Client: A tyrosine on one strand of my target, a DUF427 domain-containing protein, meets both the framework and the CDR3 loop of my nanobody.

The target is: MTSSGHRITIGPADGPVRVERDGEPVAESSRALALHETGCPVRLYLPPEDVRTDLLEPSATRTYCPFKGTASYWSLPGRPDAVWAYLDPKPEVAAIKGHFCFYGPDGT

The starting nanobody is: QVQLVETGGGLVQPGGSLRLSCTASGYTFKNHADNWVRQAPGKGLEWLSGIRISSGTTYYVDSVKGRFTISRDNAKNTLYLQMNSLQPDDTAVYFCARSGGAHHIFEFAYWGQGTQVTVSS

Computed backbone of the complex, before any changes:
């Protein structure tokens, strides 16, 4: 909890999570995982079964996190790279494998 | 787009000090973070330290606390790493990296080319 200068914890989200963009439902989940990471806002990772993957356009964008691994990205209509997932995460965060996380409607 | 260029690497004796610089060009989102990461020969990437650009809040891996200091000059868009008490196992290529989105710290989208630090007698 205190020694590394960086910490991640993962647990269930506090309740159902709904994602809408421009009035369009994109995802709804009662099984989202809340990831808490040092210095970061809480991120909600949704299982792919609860996401309208027909709205997701794959992107070539990749980022690297030394603690979570390589993130893959998808776009929503009008929102490039607004969605990410770790398809092969580091073992410490295996629980979020294949779960989608969304930027907020203003790109935060 | 963001471009990052590291300078300041070199050869130093054990116990010595170096200051690395990373100059960024392109626009800066204030809620992004800059980081130092290193890769020793034959090893994976090791995160060392990060700083939020707007708040100046700093983060360190425990193994470098007290020896390394991260800072920024926001007017020059330049990131620094002051490294003191260097030892041979600090030998590595040192990269600066910038997070790729708002409020991200540890998801690196932009990378410099790296600068070599060699600690040897």
């Amino acid at each position: 909890m205190t020694s590394s200068g960086h910490r991640i914890t993962i647990g269930p989200a506090d309740g159902p999570v709904r994602v809408e963009r421009d009035g369009e439902p994109v995802a709804e989940s009662s099984r989202a995982l809340a990831l808490h990471e040092t210095g970061c806002p809480v991120r909600l990772y949704l299982p792919p079964e609860d996401v309208r993957t027909d709205l997701l356009e794959p992107s070539a964008t990749r980022t690297y996190c030394p603690f979570k691994g390589t993130a893959s990205y998808w776009s929503l209509p009008g929102r490039p790279d607004a969605v990410w997932a770790y398809l092969d995460p580091k073992p410490e965060v295996a629980a979020i494998k294949g779960h989608f996380c969304f930027y907020g409607p203003d790109g935060t | 787009q963001v471009q990052l260029v590291e300078t300041g690497g070199g050869l130093v004796q054990p116990g010595g000090s170096l200051r690395l610089s990373c100059t960024a060009s392109g626009y800066t989102f204030k809620n992004h973070a800059d980081n130092w990461v290193r890769q020793a020969p034959g090893k994976g990437l090791e995160w060392l330290s990060g700083i939020r650009i707007s708040s100046g809040t700093t983060y360190y891996v425990d193994s470098v606390k007290g020896r390394f200091t991260i800072s920024r000059d926001n007017a020059k868009n330049t990131l620094y790493l002051q490294m003191n008490s260097l030892q041979p196992d600090d030998t590595a290529v040192y990269f600066c990296a910038r997070s790729g989105g708002a409020h991200h710290i540890f998801e690196f989208a932009y990378w410099g080319q790296g600068t070599q630090v060699t600690v040897s007698s």

How do they fit together?

Consultant: That tyrosine, Y64, lies against the binder's L45 and W111 and forms a backbone hydrogen bond with CDR3. The binder's W47 covers target P66 and F67, while CDR2 meets the loop around target G39. Numbering is sequential along each chain, with no antibody scheme. Every structure and binding effect here comes from computational prediction, and none is measured.

Client: The first design carries F106H and E107L in CDR3. F106 rests against target H6, E37, C40 and F67. E107 forms a salt bridge with target K68 and a hydrogen bond with Y86, near the like-charged E37. What does the pair do to the interaction?

Consultant: It is predicted to loosen it greatly, leaving no reliable pose. Losing both a hydrophobic ring and a charge pair may explain this, but their effects can't be separated.

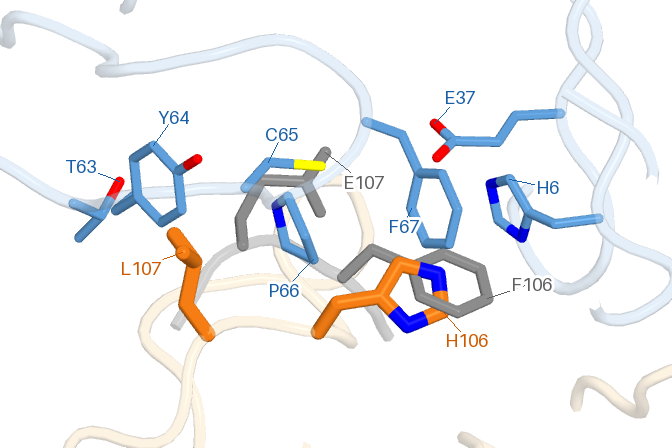
F106H and E107L near target H6, E37, Y64 and F67, with old side chains gray, new ones orange and target residues blue. Throughout, dashed lines are the polar contacts of just the one model drawn; a bond that most other predictions lack is treated as absent in the text.

Client: What happens to binding with A102N and F106Y? The binder's A102 hydrogen-bonds through its backbone to target R43, and F106 occupies the pocket between target H6 and F67.

Consultant: Predicted binding deteriorates sharply. The binder's placement is uncertain, so contacts can't show which substitution is responsible.

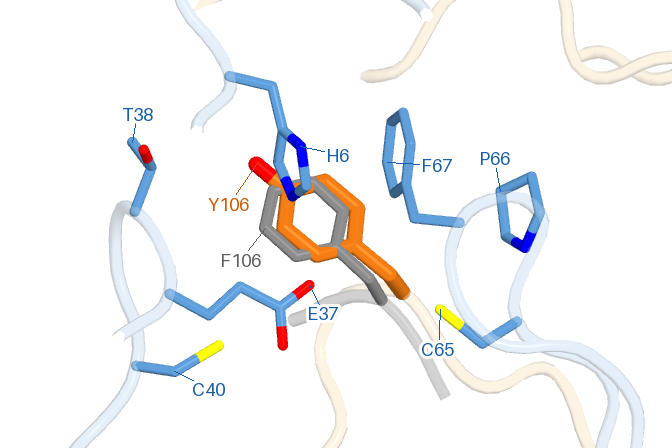
F106Y among target H6, E37, T38, C40 and F67.

Client: Would E107D with F108L be preferred over the start? E107 pairs with target K68, while F108 makes the backbone bond to target Y64 and leans on P66.

Consultant: No, the start is expected to bind better, and the variant has no dependable pose. Aspartate keeps the charge but may be too short to reach K68 well, though this design doesn't isolate it.

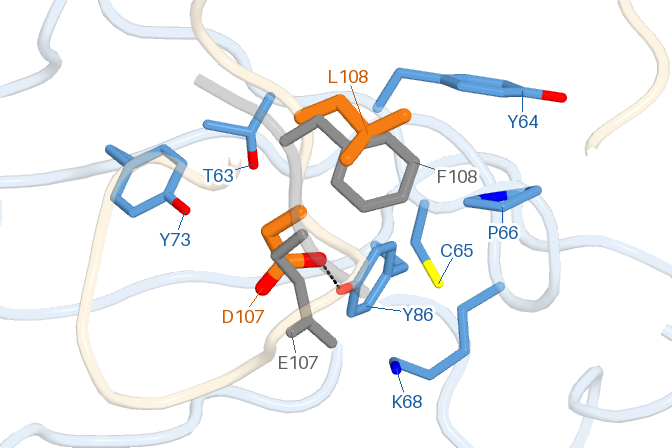
E107D and F108L beside target Y64, P66, K68 and Y86.

Client: Does F106Y alone, in the pocket of target H6, E37, C40 and F67, weaken or strengthen the grip?

Consultant: It strengthens the predicted grip greatly, and this design becomes the current lead. The ring keeps its neighbours and gains a hydrogen bond to the backbone of target T38, probably through the new hydroxyl. Elsewhere, binder D62 shifts its hydrogen bond from the backbone of target S4 to G5, and E107 loses its bond to target Y86. Adding a polar anchor without sacrificing packing likely explains the gain. It also suggests that A102N is the liability in the earlier pair.

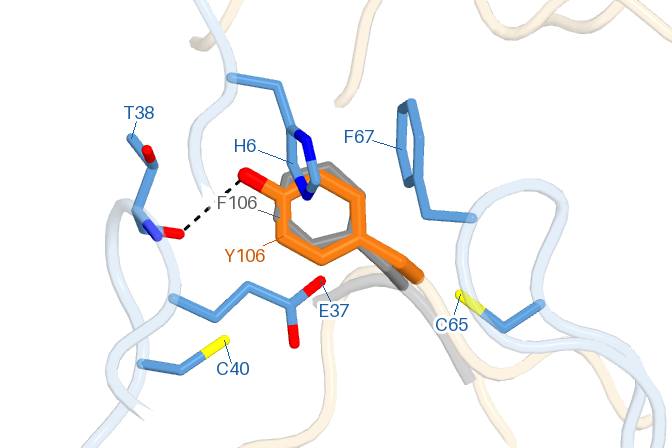
F106Y with target H6, E37, T38, C40 and F67.

Client: Say what Y106H does to the interaction, replacing the tyrosine that bonds to target T38.

Consultant: It loosens the modelled interaction severely, and no clear pose emerges. Histidine can form hydrogen bonds, but its smaller ring probably can't both fill the pocket and reach T38.

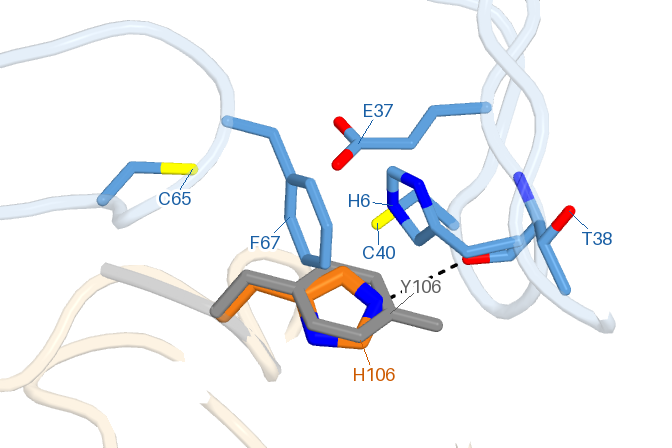
Y106H amid target H6, E37, T38, C40 and F67.

Client: In CDR2, Y59 lies against target T38 and G39. What happens to binding with Y59N?

Consultant: Binding is expected to deteriorate badly, with no trustworthy pose. Glycine leaves its backbone exposed for a flat ring to cover, and the small, polar asparagine probably can't supply that surface.

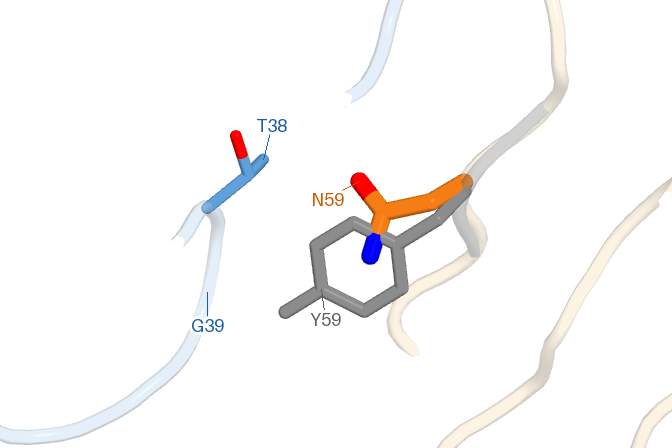
Y59N laid onto the earlier design's pose, beside target T38 and G39.

Client: Would Y106Q with E107L be preferred? These replace the ring next to target F67 and the acid paired with target K68.

Consultant: No, the current lead is predicted to bind far better. The variant can't be placed reliably. It gives up aromatic packing and a salt bridge, and either loss could matter.

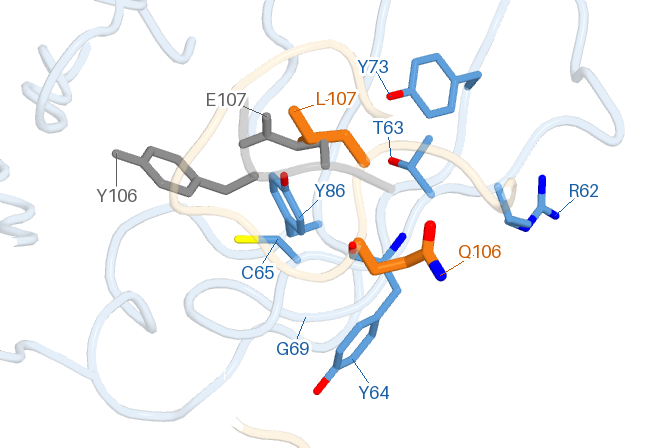
Y106Q and E107L laid onto the earlier design's pose, near target T63, Y64, Y73 and Y86.

Client: The binder's H103, in CDR3, contacts target P41 and T108. Does H103M weaken or strengthen the grip?

Consultant: It weakens the computed grip markedly. A flexible methionine may be a poor substitute for a compact polar ring, but without a settled pose that remains a guess.

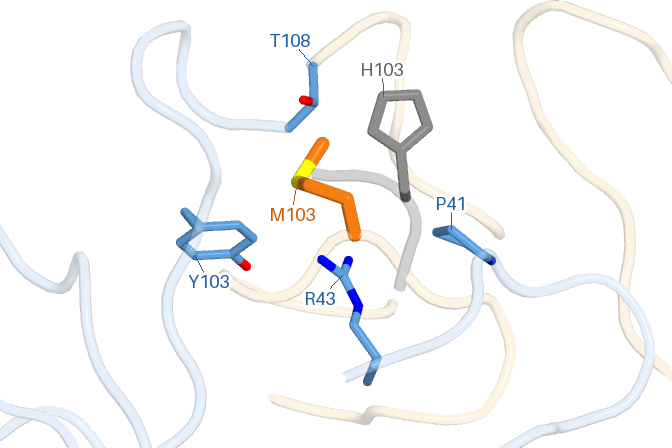
H103M laid onto the earlier design's pose, with target P41, R43, Y103 and T108.

Client: What do Y106I and F108R do to the interaction? Y106 bonds to target T38, and F108 covers target P66.

Consultant: They are predicted to loosen it drastically, leaving the pose unresolved. Isoleucine has neither ring nor hydroxyl, and arginine brings charge to a nonpolar contact, so both are plausible causes.

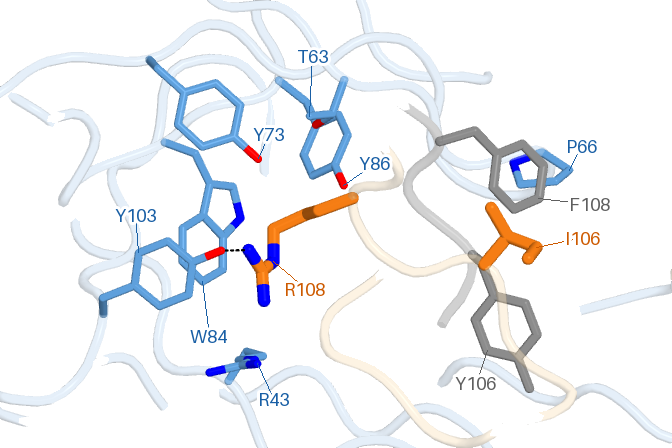
Y106I and F108R with target R43, P66, Y73, W84 and Y86.

Client: The binder's E107 is attracted to target K68 but sits close to the negative E37. What happens with E107H alone?

Consultant: Modelled binding deteriorates steeply. Histidine contacts target T63 and W84 and hydrogen-bonds to Y73 and Y86, while binder I105 loses touch with target C40. The salt bridge is gone, and it seems to be worth more than the new contacts and any relief from repulsion.

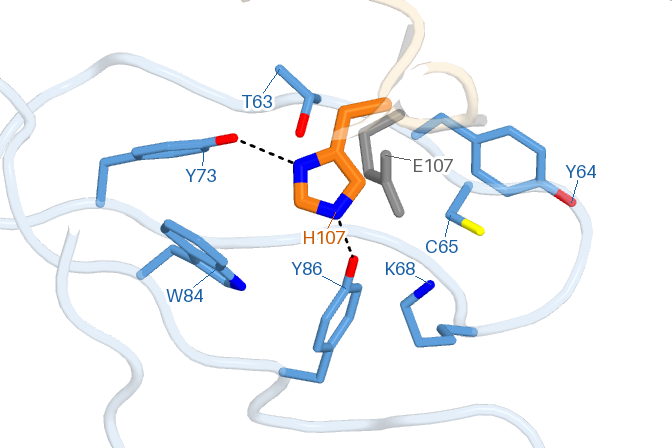
E107H among target T63, K68, Y73, W84 and Y86.

Client: G101 in CDR3 only grazes target Y103. Would G101F be preferred?

Consultant: No, the current lead is expected to bind much better. The variant has no convincing pose. The loop may need glycine's flexibility, or may lack room for a ring.

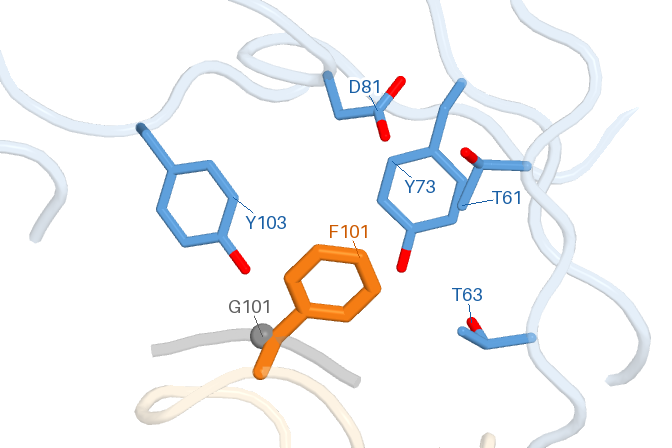
G101F near target T61, T63, Y73, D81 and Y103.

Client: Do Y59L and E107A weaken or strengthen the grip? Y59 covers target T38 and G39, and E107 pairs with target K68.

Consultant: They weaken the predicted grip greatly. Leucine just brushes target G5, and alanine hardly reaches T63 and Y64. Binder H103 gains contact with target Y103, but D62 loses its bond to target G5. Losing the ring's packing and the salt bridge is the likely cost, consistent with the single substitutions at these positions.

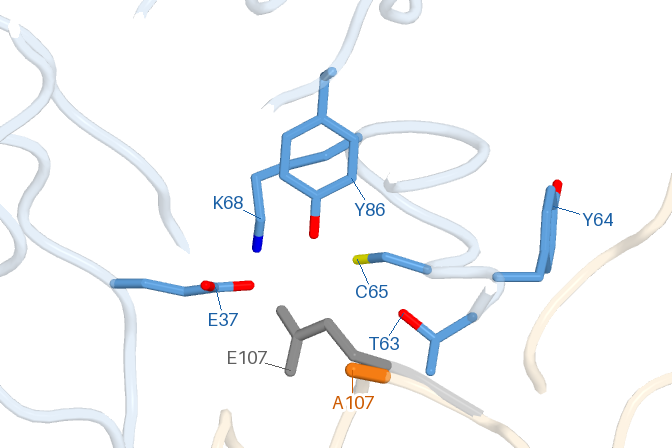
E107A beside target E37, T63, Y64 and K68.

Client: Say what F108W does to the interaction, where the binder's phenylalanine meets target Y64 and P66.

Consultant: It loosens the computed interaction a great deal. Yet tryptophan keeps the backbone bond to Y64 and the contact with P66, and binder E107 regains its bond to target Y86. The contacts don't explain the loss, though the larger ring may fit awkwardly.

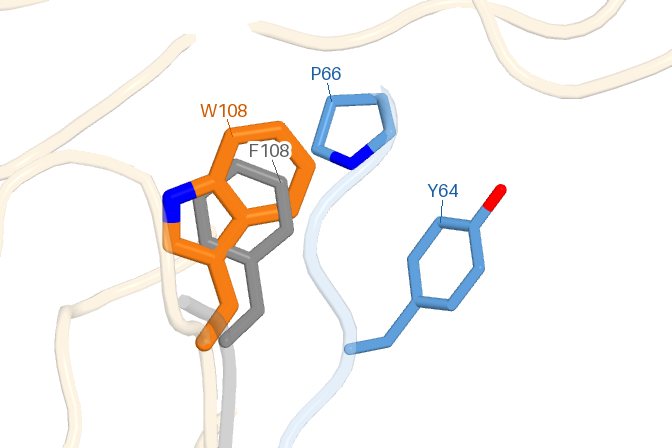
F108W against target Y64 and P66.

Client: What happens to binding with G100D and H104I, both in CDR3? G100 skims target T63, while H104 lies against target W84 and Y103 and hydrogen-bonds to the latter.

Consultant: Binding is predicted to fall sharply. Aspartate makes only glancing contact with target Y103. Isoleucine still touches that tyrosine but loses the hydrogen bond and W84, although E107 recovers its bond to target Y86. Losing either the polar ring or glycine's freedom could be responsible.

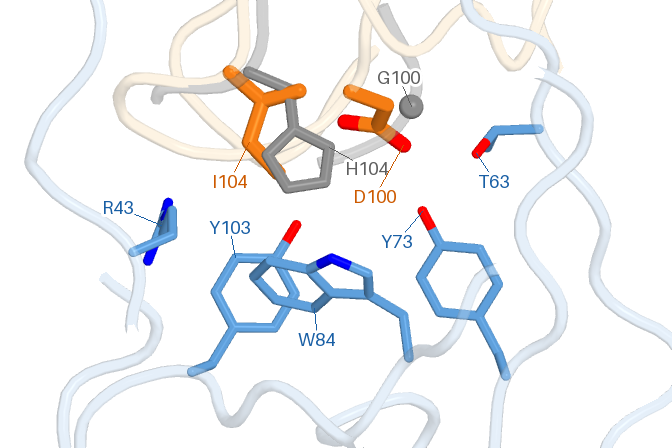
G100D and H104I near target T63, Y73, W84 and Y103.

Client: Would H104I be preferred with A109D instead? Besides that histidine against target W84 and Y103, this changes a CDR3 alanine that scarcely meets target R62 and T63.

Consultant: No, the current lead binds far better in the predictions. Isoleucine now rests on target P41, and aspartate grazes T63. The loop's contacts rearrange: binder H103 leaves target P41 and T108 for Y73 and W84, A102 meets target Y103, and I105 loses target G39. Two poor designs share H104I, which casts suspicion on it without isolating it.

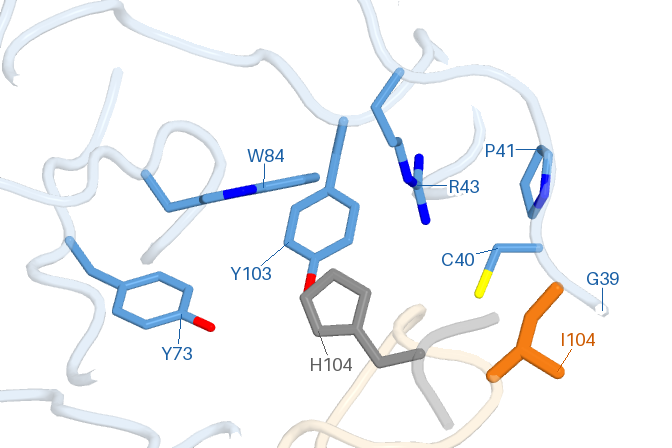
H104I with target P41, Y73, W84 and Y103.

Client: Do I105L and F108L weaken or strengthen the grip? I105, in CDR3, contacts target G39 and C40, and F108 meets target Y64 and P66.

Consultant: They strengthen the predicted grip, and both join F106Y in the current lead. The leucines keep their predecessors' contacts, while binder H104 gains a hydrogen bond to target Y73 and D62 regains one to the backbone of target S4. Subtle changes in hydrophobic shape may let the binder settle better, though neither substitution can take the credit alone. The result also points toward E107D as the problem in its earlier pairing with F108L.

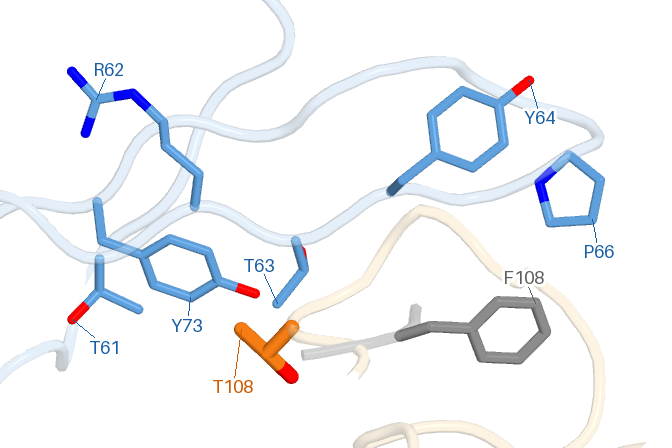

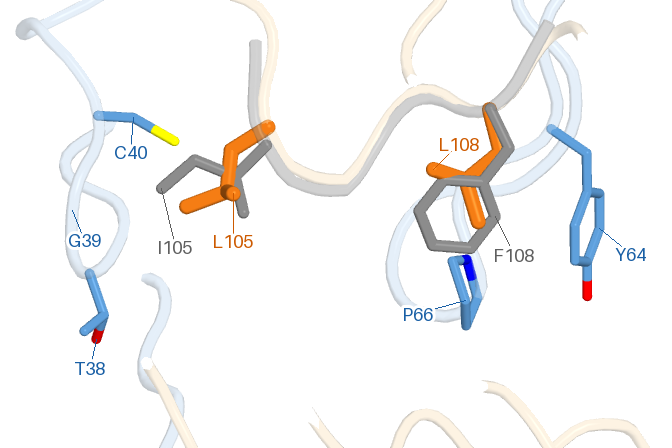

I105L and F108L beside target G39, C40, Y64 and P66.

Client: What do A102Q and Y106R do to the interaction? In the current lead, the backbone of A102 bonds to target Y103, and Y106 fills its pocket and bonds to target T38.

Consultant: They are expected to loosen it severely, with no reliable pose. Arginine might pair with target E37, but probably can't reproduce the ring's fit. Glutamine may add a cost of its own.

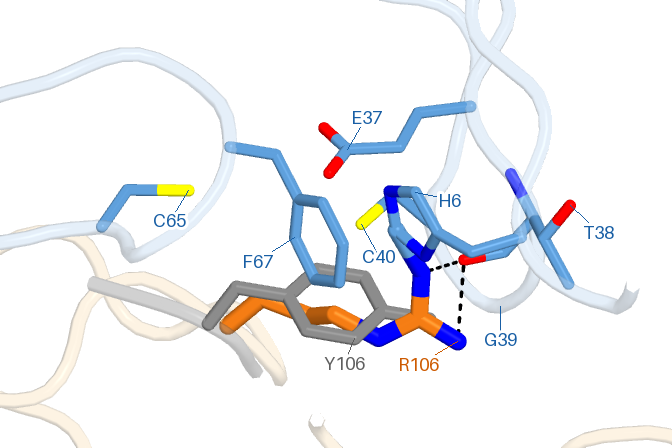
Y106R among target H6, E37, T38, C40 and F67.

Client: Would A102W with H104I be preferred? A102 makes that backbone bond to target Y103, while H104 bonds to target Y73 and Y103 and touches W84.

Consultant: No, the current lead is predicted to bind far better. Tryptophan keeps the backbone bond and adds packing against target Y103 and G107, but isoleucine leaves the aromatic cluster for P41. Binder V61 gains contact with target S4 and E107 bonds to target Y86, while H103 loses target T108. The additions apparently can't make up for the histidine's contacts, though tryptophan's bulk may also hurt.

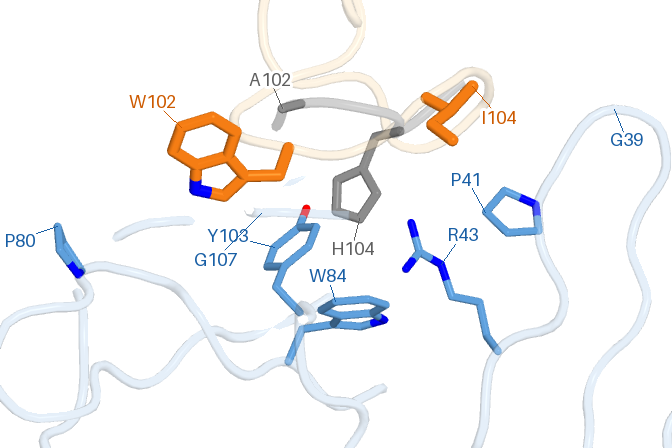
A102W and H104I near target P41, W84, Y103 and G107.

Client: Which design comes out best overall?

Consultant: The one carrying I105L, Y106 in place of phenylalanine, and F108L. Its modelled interface is confident, and it is predicted to bind far better than the start.

Its sequence is: QVQLVETGGGLVQPGGSLRLSCTASGYTFKNHADNWVRQAPGKGLEWLSGIRISSGTTYYVDSVKGRFTISRDNAKNTLYLQMNSLQPDDTAVYFCARSGGAHHLYELAYWGQGTQVTVSS

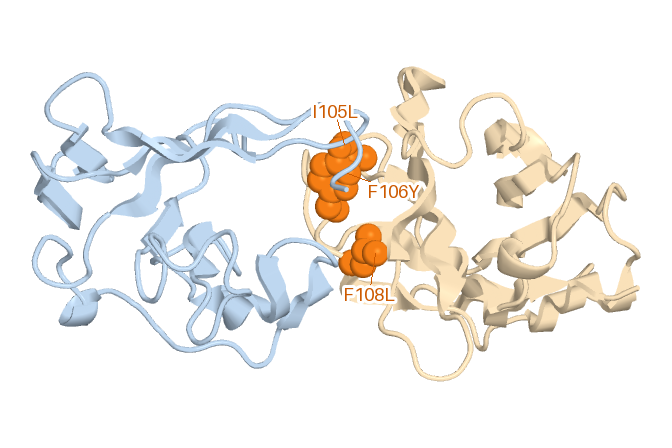
The whole final complex, with the target pale blue, the binder pale orange and side chains that differ from the start as orange spheres.

Client: What does this target want from a binder?

Consultant: The predictions favor a closely fitted CDR3. The clearest preference is tyrosine at binder position 106, filling the pocket of target H6, E37, C40 and F67 while bonding to the T38 backbone. They favor glutamate at 107 to pair with target K68, and probably histidine at 104 among target Y73, W84 and Y103. Leucines at 105 and 108, taken together, suit target G39, C40 and P66, with the backbone at 108 bonded to target Y64.

Outside CDR3, they favor tyrosine at 59 over target G39. The binder's L45, W47, R52, D62 and W111 also make contacts, though no substitution tests them.

The predictions argue against removing the ring at 59 or 106, dropping the charge at 107, or placing phenylalanine at 101 or methionine at 103. Every design that enlarges A102 also fares poorly, though always alongside another substitution. Position 108 seems to need a medium-sized hydrophobic side chain: tryptophan appears too large, and F108T, made on the F106Y lead just before the leucine pair, is predicted to bind far worse with no reliable pose, perhaps because threonine is too small and polar to cover target P66. Extra contacts alone don't ensure better predicted binding, and the favored designs keep the main packing and the salt bridge while gaining hydrogen bonds.